Client: What surface of the target does this minibinder cover?

Consultant: It covers a patch of helices and loops on an AAA domain-containing protein from unclassified Candidatus Epulonipiscium, where aromatic and aliphatic side chains lie among polar and charged ones. All structures and outcomes here are computed predictions, with no binding measurements behind them.

Client: The target sequence is: MNKKSKIISFINMKGGVGKTTLTINIAKRLSSIGHKVLVIDTDPQFNATQSLLEHKFKEESSIEDIDQDNDEMYTKVYKDILKNDQTLLQLFQASSEITFDPLMPIEISSNLDLVAGDLRLIKVISGDNSTKVGIFDSYLDEYNFKSTYDYILIDCSPMWSILTYASLTASDYYVIPSKVDFHASLGIKLLRQTIKENVLDGYIHKATKKKLTPLGVVFTLTTKKTRVEQKTKELLERENPDLKFFKSSLPYMASVPNKFTIIDSEKFSNKYATLKNSFEKIADEMISRINEIEAETN

The 80-residue starting binder is: MEEEMDEIFRKIEELFENSTEPAVPGDNLRIIANFAQDLKREVEEAEAAGDEARLEDLRSVAQNLINILDDLLEIVREAQ

Structure prediction before any mutation:
């Protein structure tokens, strides 16, 4: 049985870089062009979960579900998901506590599924003695998700933790969303060194010889303040010559009503055409980089 | 632990007072507030039991929650 999935972590140790927005909208783009996509929300803030569930219910809305009802529907459904232990937290619960169904992805839309996040994951981060670095990889194997999905996108927490280790251990690739900021170079170097020391040089990767390849940096929340921003981009590229930088970027738009929620729909097509185009170009570039890397490996 | 829990509830109150829908959805704030109330109960139970190992774990949970609340407050302040 052959693995077909590309498992990609979206990671930066700095918050507020548009990571979740990028992750979920690339997932939506990939699913829209026919790929089967799974999003795994590992961030205790569960923003990807909220945004995708809200998108699901907006698409399922009828005239009778206007306004207040959509917000209440998200809340009711997510509470049921929590009650039924159908979030990522289940993987970290002891077997002696098993009275719940196996954790299964939630269908968001055609070709797009979600493993929901959970604020209680901060207890997994804090508890430390329950570390299971291989747990995501084992979960994906157990249910044959690596042969079911074409893409598995992991929205990582900015907090470096067991969730980060588990995400990267399961991943083939990672993407670094980053603002165009002079301090970003130091953060990118620190992230790459942390991955090297704790994942690539770690026991599991050494023992299994598994590879984890950076796809590159995606600049996010970019402005048209051209000279300073462009110079900073050039400096970041020059200081990181062994790292790829995506040509496409995610621009900042002040008119976006929720900075974690820009899911492609016809209601937003004219207003957010620039963002939609950006997600399409970034997704296409991501696919192209993966194809290049895999052609070299053959 | 009392300092961390007081800080958590102060930050939650600030979020409720200053949040607008585009910045932080109110339903998510309610989920966070409920978690904080449960955390407070767990701290009180661990203190009553003298469970120092659990109190140390709960302190780490509280600190991580403070960091999340700080991120949310930054978002709210930038939206203003």
């Amino acid at each position: 049985m052959n693995k077909k999935s590309k498992i990609i972590s979206f990671i930066n140790m700095k918050g507020g870089v548009g990571k979740t927005t990028l992750t979920i909208n690339i997932a939506k783009r990939l699913s829209s062009i026919g790929h089967k996509v799974l999003v795994i929300d590992t961030d205790p803030q569960f923003n990807a979960t909220q945004s995708l569930l809200e998108h699901k219910f907006k698409e399922e809305s009828s005239i009778e579900d206007i306004d207040q009802d959509n917000d209440e529907m998200y809340t009711k459904v997510y509470k049921d998901i929590l009650k039924n232990d159908q979030t990522l937290l289940q993987l970290f619960q002891a077997s002696s506590e098993i009275t719940f169904d196996p954790l299964m992805p939630i269908e968001i839309s055609s070709n797009l599924d979600l493993v929901a996040g959970d604020l209680r994951l901060i207890k997994v981060i804090s508890g430390d003695n329950s570390t299971k670095v291989g747990i995501f990889d084992s979960y994906l194997d157990e249910y044959n998700f690596k042969s079911t999905y074409d893409y598995i996108l992991i929205d990582c927490s900015p907090m470096w933790s067991i969730l980060t280790y588990a995400s990267l251990t399961a991943s083939d690739y990672y993407v670094i969303p980053s603002k165009v900021d002079f301090h970003a170079s130091l953060g990118i170097k620190l992230l790459r060194q942390t991955i090297k020391e704790n994942v690539l040089d770690g026991y599991i990767h050494k023992a299994t010889k598994k590879k984890l390849t950076p796809l590159g940096v995606v600049f996010t929340l970019t402005t048209k303040k051209t000279r300073v921003e462009q110079k900073t981009k050039e400096l970041l590229e020059r200081e990181n010559p062994d790292l790829k930088f995506f040509k496409s970027s995610l621009p900042y738009m002040a008119s976006v009503p929720n900075k974690f929620t820009i899911i492609d729909s016809e209601k937003f097509s004219n207003k957010y055409a620039t963002l939609k185009n950006s997600f399409e170009k970034i997704a296409d570039e991501m696919i192209s980089r993966i194809n290049e890397i895999e052609a070299e490996t053959n | 632990m009392e300092e961390e829990m007081d800080e958590i509830f102060r930050k939650i109150e600030e979020l409720f007072e200053n949040s607008t829908e585009p910045a932080v959805p109110g339903d998510n704030l309610r989920i966070i507030a409920n978690f904080a109330q449960d955390l407070k109960r767990e701290v009180e139970e661990a203190e009553a039991a003298g469970d120092e190992a659990r109190l140390e774990d709960l302190r780490s949970v509280a600190q991580n929650l403070i960091n999340i609340l700080d991120d949310l407050l930054e978002i709210v302040r930038e939206a203003q």

Taking the best design so far as the template, what does D57->L/I68->V do in binder helix 3?

Consultant: Predicted affinity is much lower. Binder I68 rests against target Q45, while binder D57 only grazes target S126. Valine's shorter reach may loosen the packing, but the variant cannot be placed reliably, and neither edit can be blamed alone.

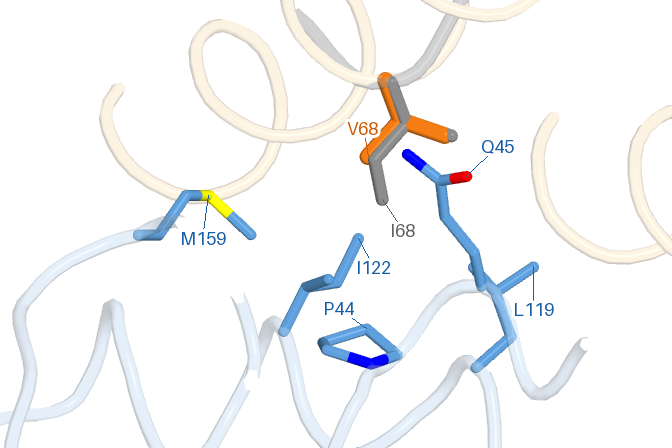
I68->V is overlaid on the template's pose near target P44, Q45 and I122, with the old side chain gray, the new one orange and target residues blue. Here and below, any dashes link polar atoms that lie close in one sampled model; the text follows the consensus of the predictions, so the two can differ.

Client: What about I31->V/D57->S?

Consultant: That pair is expected to hurt badly. I31, in binder helix 2, sits against target F46 and Y78. Removing a methyl group could leave a gap beside those rings, though serine may also alter the light contact with target S126. No dependable pose emerges to settle it.

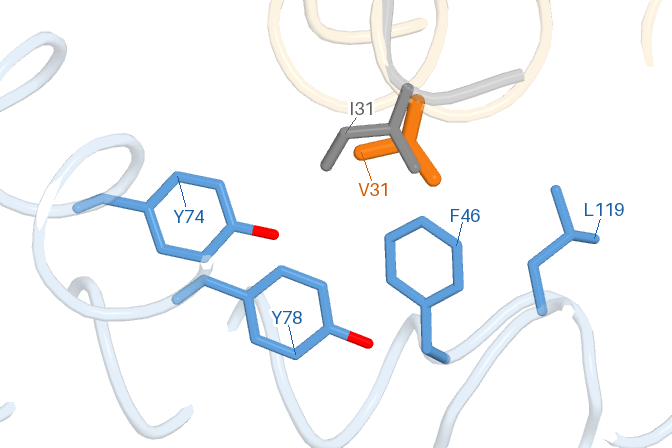
I31->V is superimposed on the template's pose beside target F46, Y74, Y78 and L119.

Client: And P25->S/N64->H?

Consultant: Predicted binding is sharply reduced. The binder's loop residue P25 leans on target Q50, and N64 in helix 3 hydrogen-bonds to target S126 while touching M159. Serine may loosen the loop, and histidine may not reproduce the amide's geometry, but the new contacts are uncertain.

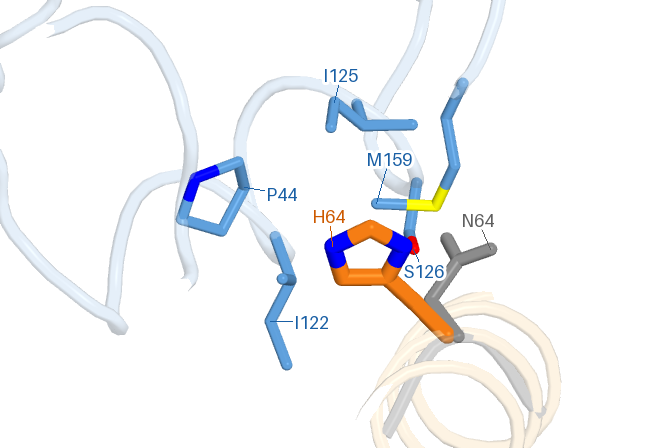
N64->H is laid over the template's pose near target I122, S126 and M159.

Client: How does D27->L/N64->Y fare?

Consultant: It is predicted to be strongly deleterious. Binder D27, early in helix 2, hydrogen-bonds to target T75, though losing that bond need not be the cause. Tyrosine is much larger than asparagine and may crowd target S126 and M159. Without a trustworthy pose, that remains an inference.

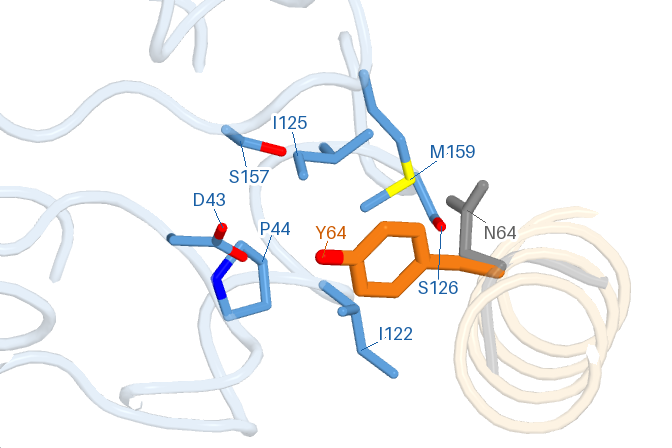
N64->Y appears on the template's pose among target P44, I125, S126 and M159.

Client: What happens with D27->V/N28->D?

Consultant: Predicted affinity is far lower, and the binder's placement is unresolved. Binder N28 lies against target F46 and hydrogen-bonds to target Q50 and Y74. Aspartate keeps the shape but trades a hydrogen-bond donor for negative charge, which may suit these neighbours poorly. Valine also removes the polar group facing target T75.

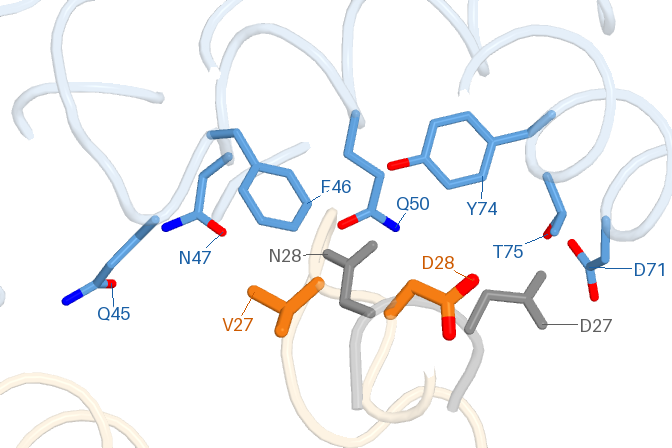
D27->V/N28->D is overlaid on the template's pose near target F46, Q50, Y74 and T75.

Client: And N28->R/I32->N, both in helix 2?

Consultant: Together they are expected to hurt greatly. Arginine's broad tip may not fit the site around target Q50, while asparagine replaces binder I32's hydrophobic surface against target L119 with a polar one. No reliable complex shows which matters more.

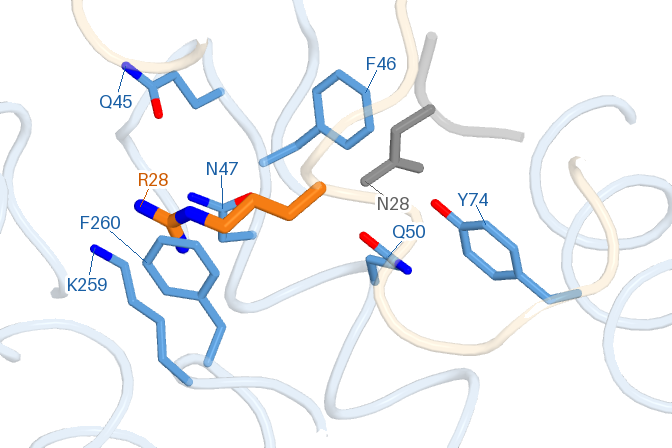
N28->R is set on the template's pose beside target Q45, F46, N47 and Q50.

Client: What does V61->Y/L65->W do in helix 3?

Consultant: Predicted binding is reduced. Both original binder residues touch target I122, and V61 also meets target K123 and makes a backbone hydrogen bond to S126. Two large aromatic side chains might overfill this space, although their arrangement is unclear.

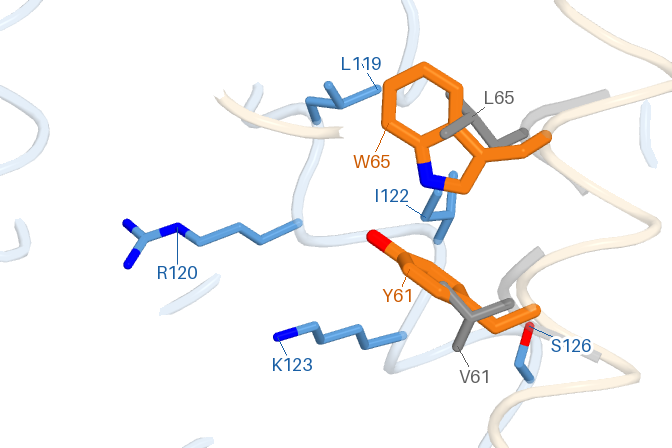
V61->Y/L65->W is superimposed on the template's pose near target I122, K123 and S126.

Client: And I31->F/N64->F?

Consultant: This variant is predicted to be highly deleterious. Binder I31 already fits against target F46 and Y78, where a rigid ring may lack room. At binder position 64, phenylalanine adds bulk and cannot make asparagine's hydrogen bond to target S126. The pose is too uncertain to separate these possibilities.

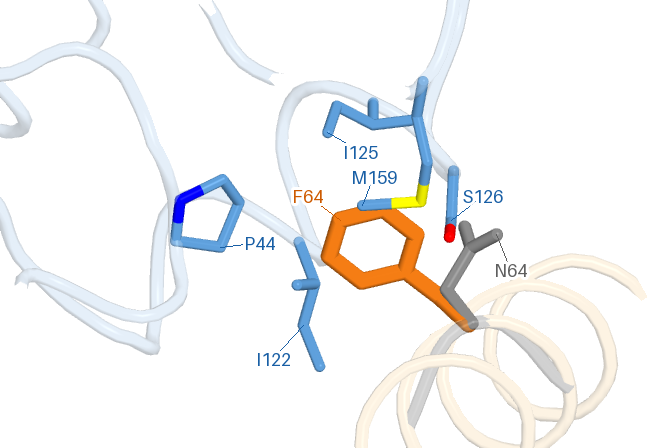
N64->F is laid over the template's pose near target P44, I122, S126 and M159.

Client: How about G26->L/N28->K, early in helix 2?

Consultant: Predicted affinity is much higher, and this variant becomes the template. Binder K28 keeps the contact with target F46 and the hydrogen bond to Q50. It gives up the bond to target Y74 but gains bonds to N47 and the Q45 backbone. A slender, flexible chain ending in a donor plausibly reaches oxygens that asparagine cannot. Neither glycine nor leucine at binder position 26 contacts the target consistently, but leucine could stabilize the helix, so the credit cannot be divided.

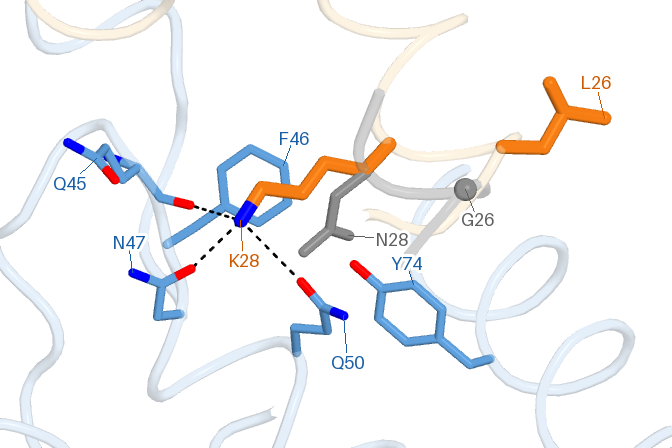
G26->L/N28->K is shown with target Q45, F46, N47, Q50 and Y74.

Client: What does D27->A/I32->L do?

Consultant: Predicted binding is essentially unchanged, so the template stays. Binder A27 loses aspartate's hydrogen bond to target T75 but nestles against Y74 and T75, suggesting that the bond is dispensable. Binder L32 meets target L119 as isoleucine does.

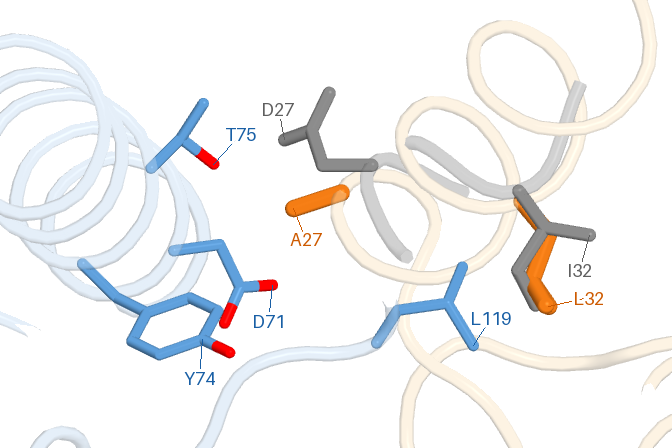
D27->A/I32->L is shown beside target D71, Y74, T75 and L119.

Client: And D57->Y/I75->R, in helix 3?

Consultant: That pair is expected to help, and both edits join the template. Where aspartate only brushes target S126, binder Y57 lies across target K123, S126 and G127 and hydrogen-bonds to the K123 backbone. Binder I75 has no consistent partner in the previous template, and arginine just skims target Q45 and N47. The ring's added coverage could explain the gain, but neither edit is tested alone.

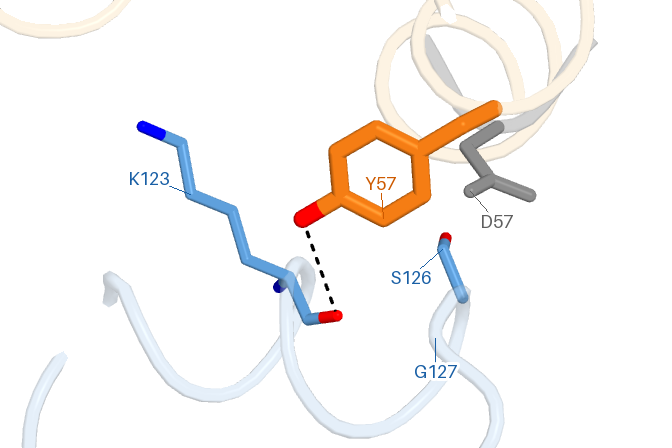
D57->Y is shown with target K123, S126 and G127.

Client: How does D71->E/L72->V fare in the same binder helix?

Consultant: Predicted affinity is far lower. Binder E71 keeps the hydrogen bond to target Q45, and V72 grazes that residue as leucine does, so the local contacts do not explain the drop. Elsewhere, binder I32 loses its packing with target L119, and binder Y57 its packing with target K123, perhaps because the binder shifts.

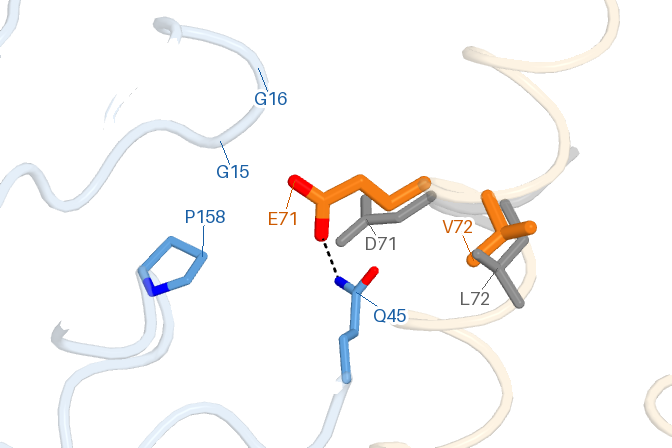
D71->E/L72->V is shown near target G15, G16, Q45 and P158.

Client: What about F35->R/N64->Y?

Consultant: Predicted binding is greatly reduced, with no dependable placement. F35, in binder helix 2, sits among target L119, R120, I122 and K123, so arginine would bring positive charge close to basic residues. Binder N64 touches target I122 and M159 and bonds to S126, where tyrosine may again be too large.

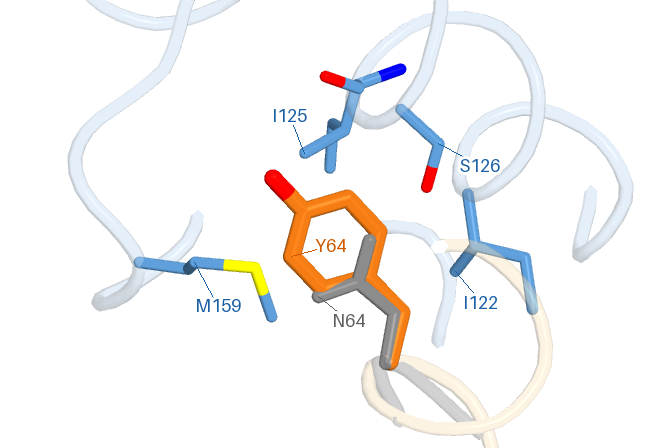
N64->Y is overlaid on the template's pose near target I122, I125, S126 and M159.

Client: And E44->K/S60->G?

Consultant: It is predicted to be about neutral and is not carried forward. Binder position 44, in helix 2, makes no lasting target contact with either charge. In helix 3, glycine loses serine's side-chain hydrogen bond to target S126 but keeps the backbone one, which may suffice.

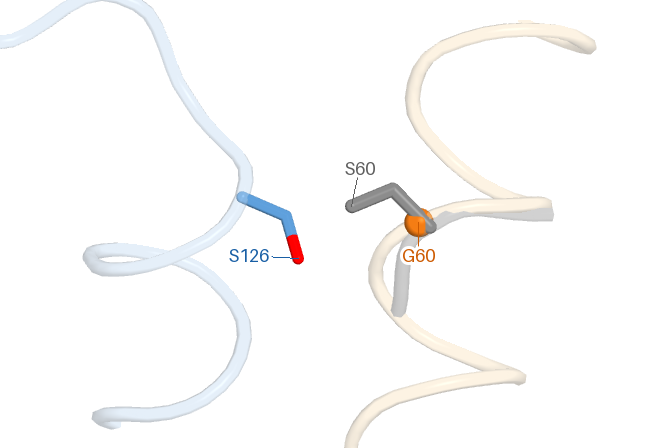
S60->G is shown next to target S126.

Client: What happens with D27->W/L65->F?

Consultant: Predicted binding is improved, and this variant becomes the template. Binder W27 trades aspartate's contacts with target T75 for a broad surface formed by target F46, Q50, D71, M73, Y74 and Y78. A large indole plausibly suits that aromatic patch. Binder F65 touches target I122, as leucine does. Elsewhere, binder R30 gains a salt bridge with target D71 and binder I68 reaches target P44, while binder I32 leaves target L119. The two edits' contributions cannot be separated.

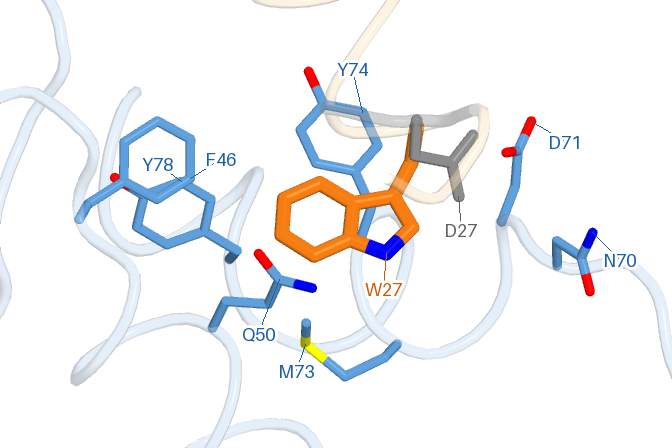
D27->W is shown among target F46, Q50, D71, M73, Y74 and Y78.

Client: Which design ranks highest overall?

Consultant: The one carrying G26->L/D27->W/N28->K/D57->Y/L65->F/I75->R, whose predicted affinity is much higher than the start's and whose interface is confidently modelled. Its sequence is: MEEEMDEIFRKIEELFENSTEPAVPLWKLRIIANFAQDLKREVEEAEAAGDEARLEYLRSVAQNFINILDDLLERVREAQ

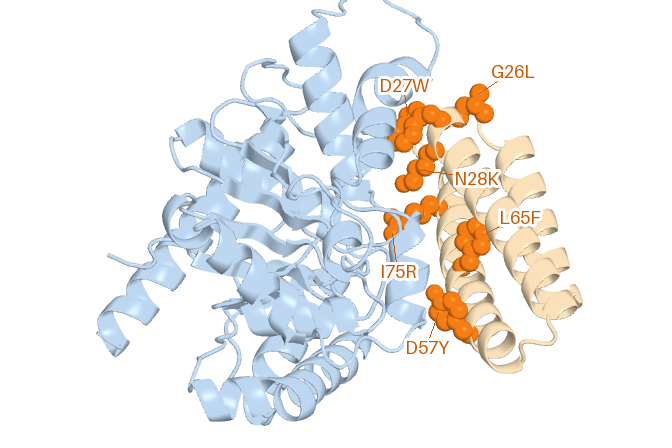
The final complex has the target in pale blue and the binder in pale orange, with side chains that differ from the start as orange spheres.

Client: What does this target want from a binder?

Consultant: On binder helix 2, the predictions favor a large aromatic at 27 and isoleucine at 31 against target F46, Y74 and Y78. They also favor a slender donor, lysine, at 28 for target Q45, N47 and Q50, and phenylalanine at 35 beside target L119 and I122.

On binder helix 3, they favor tyrosine at 57 and a compact valine at 61 near target K123, asparagine at 64 for target S126, hydrophobic side chains at 65 and 68 against target I122, and aspartate at 71 for target Q45. Binder R30, E42 and E78 add salt bridges to target D71, K123 and K259, respectively.

The predictions disfavor rings at binder position 64 most consistently. Other edits to avoid are valine at 31 or 68, aspartate or arginine at 28, arginine at 35, large aromatics at both 61 and 65, and D71->E/L72->V. Every variant pairs two edits, so each single-position preference remains an inference.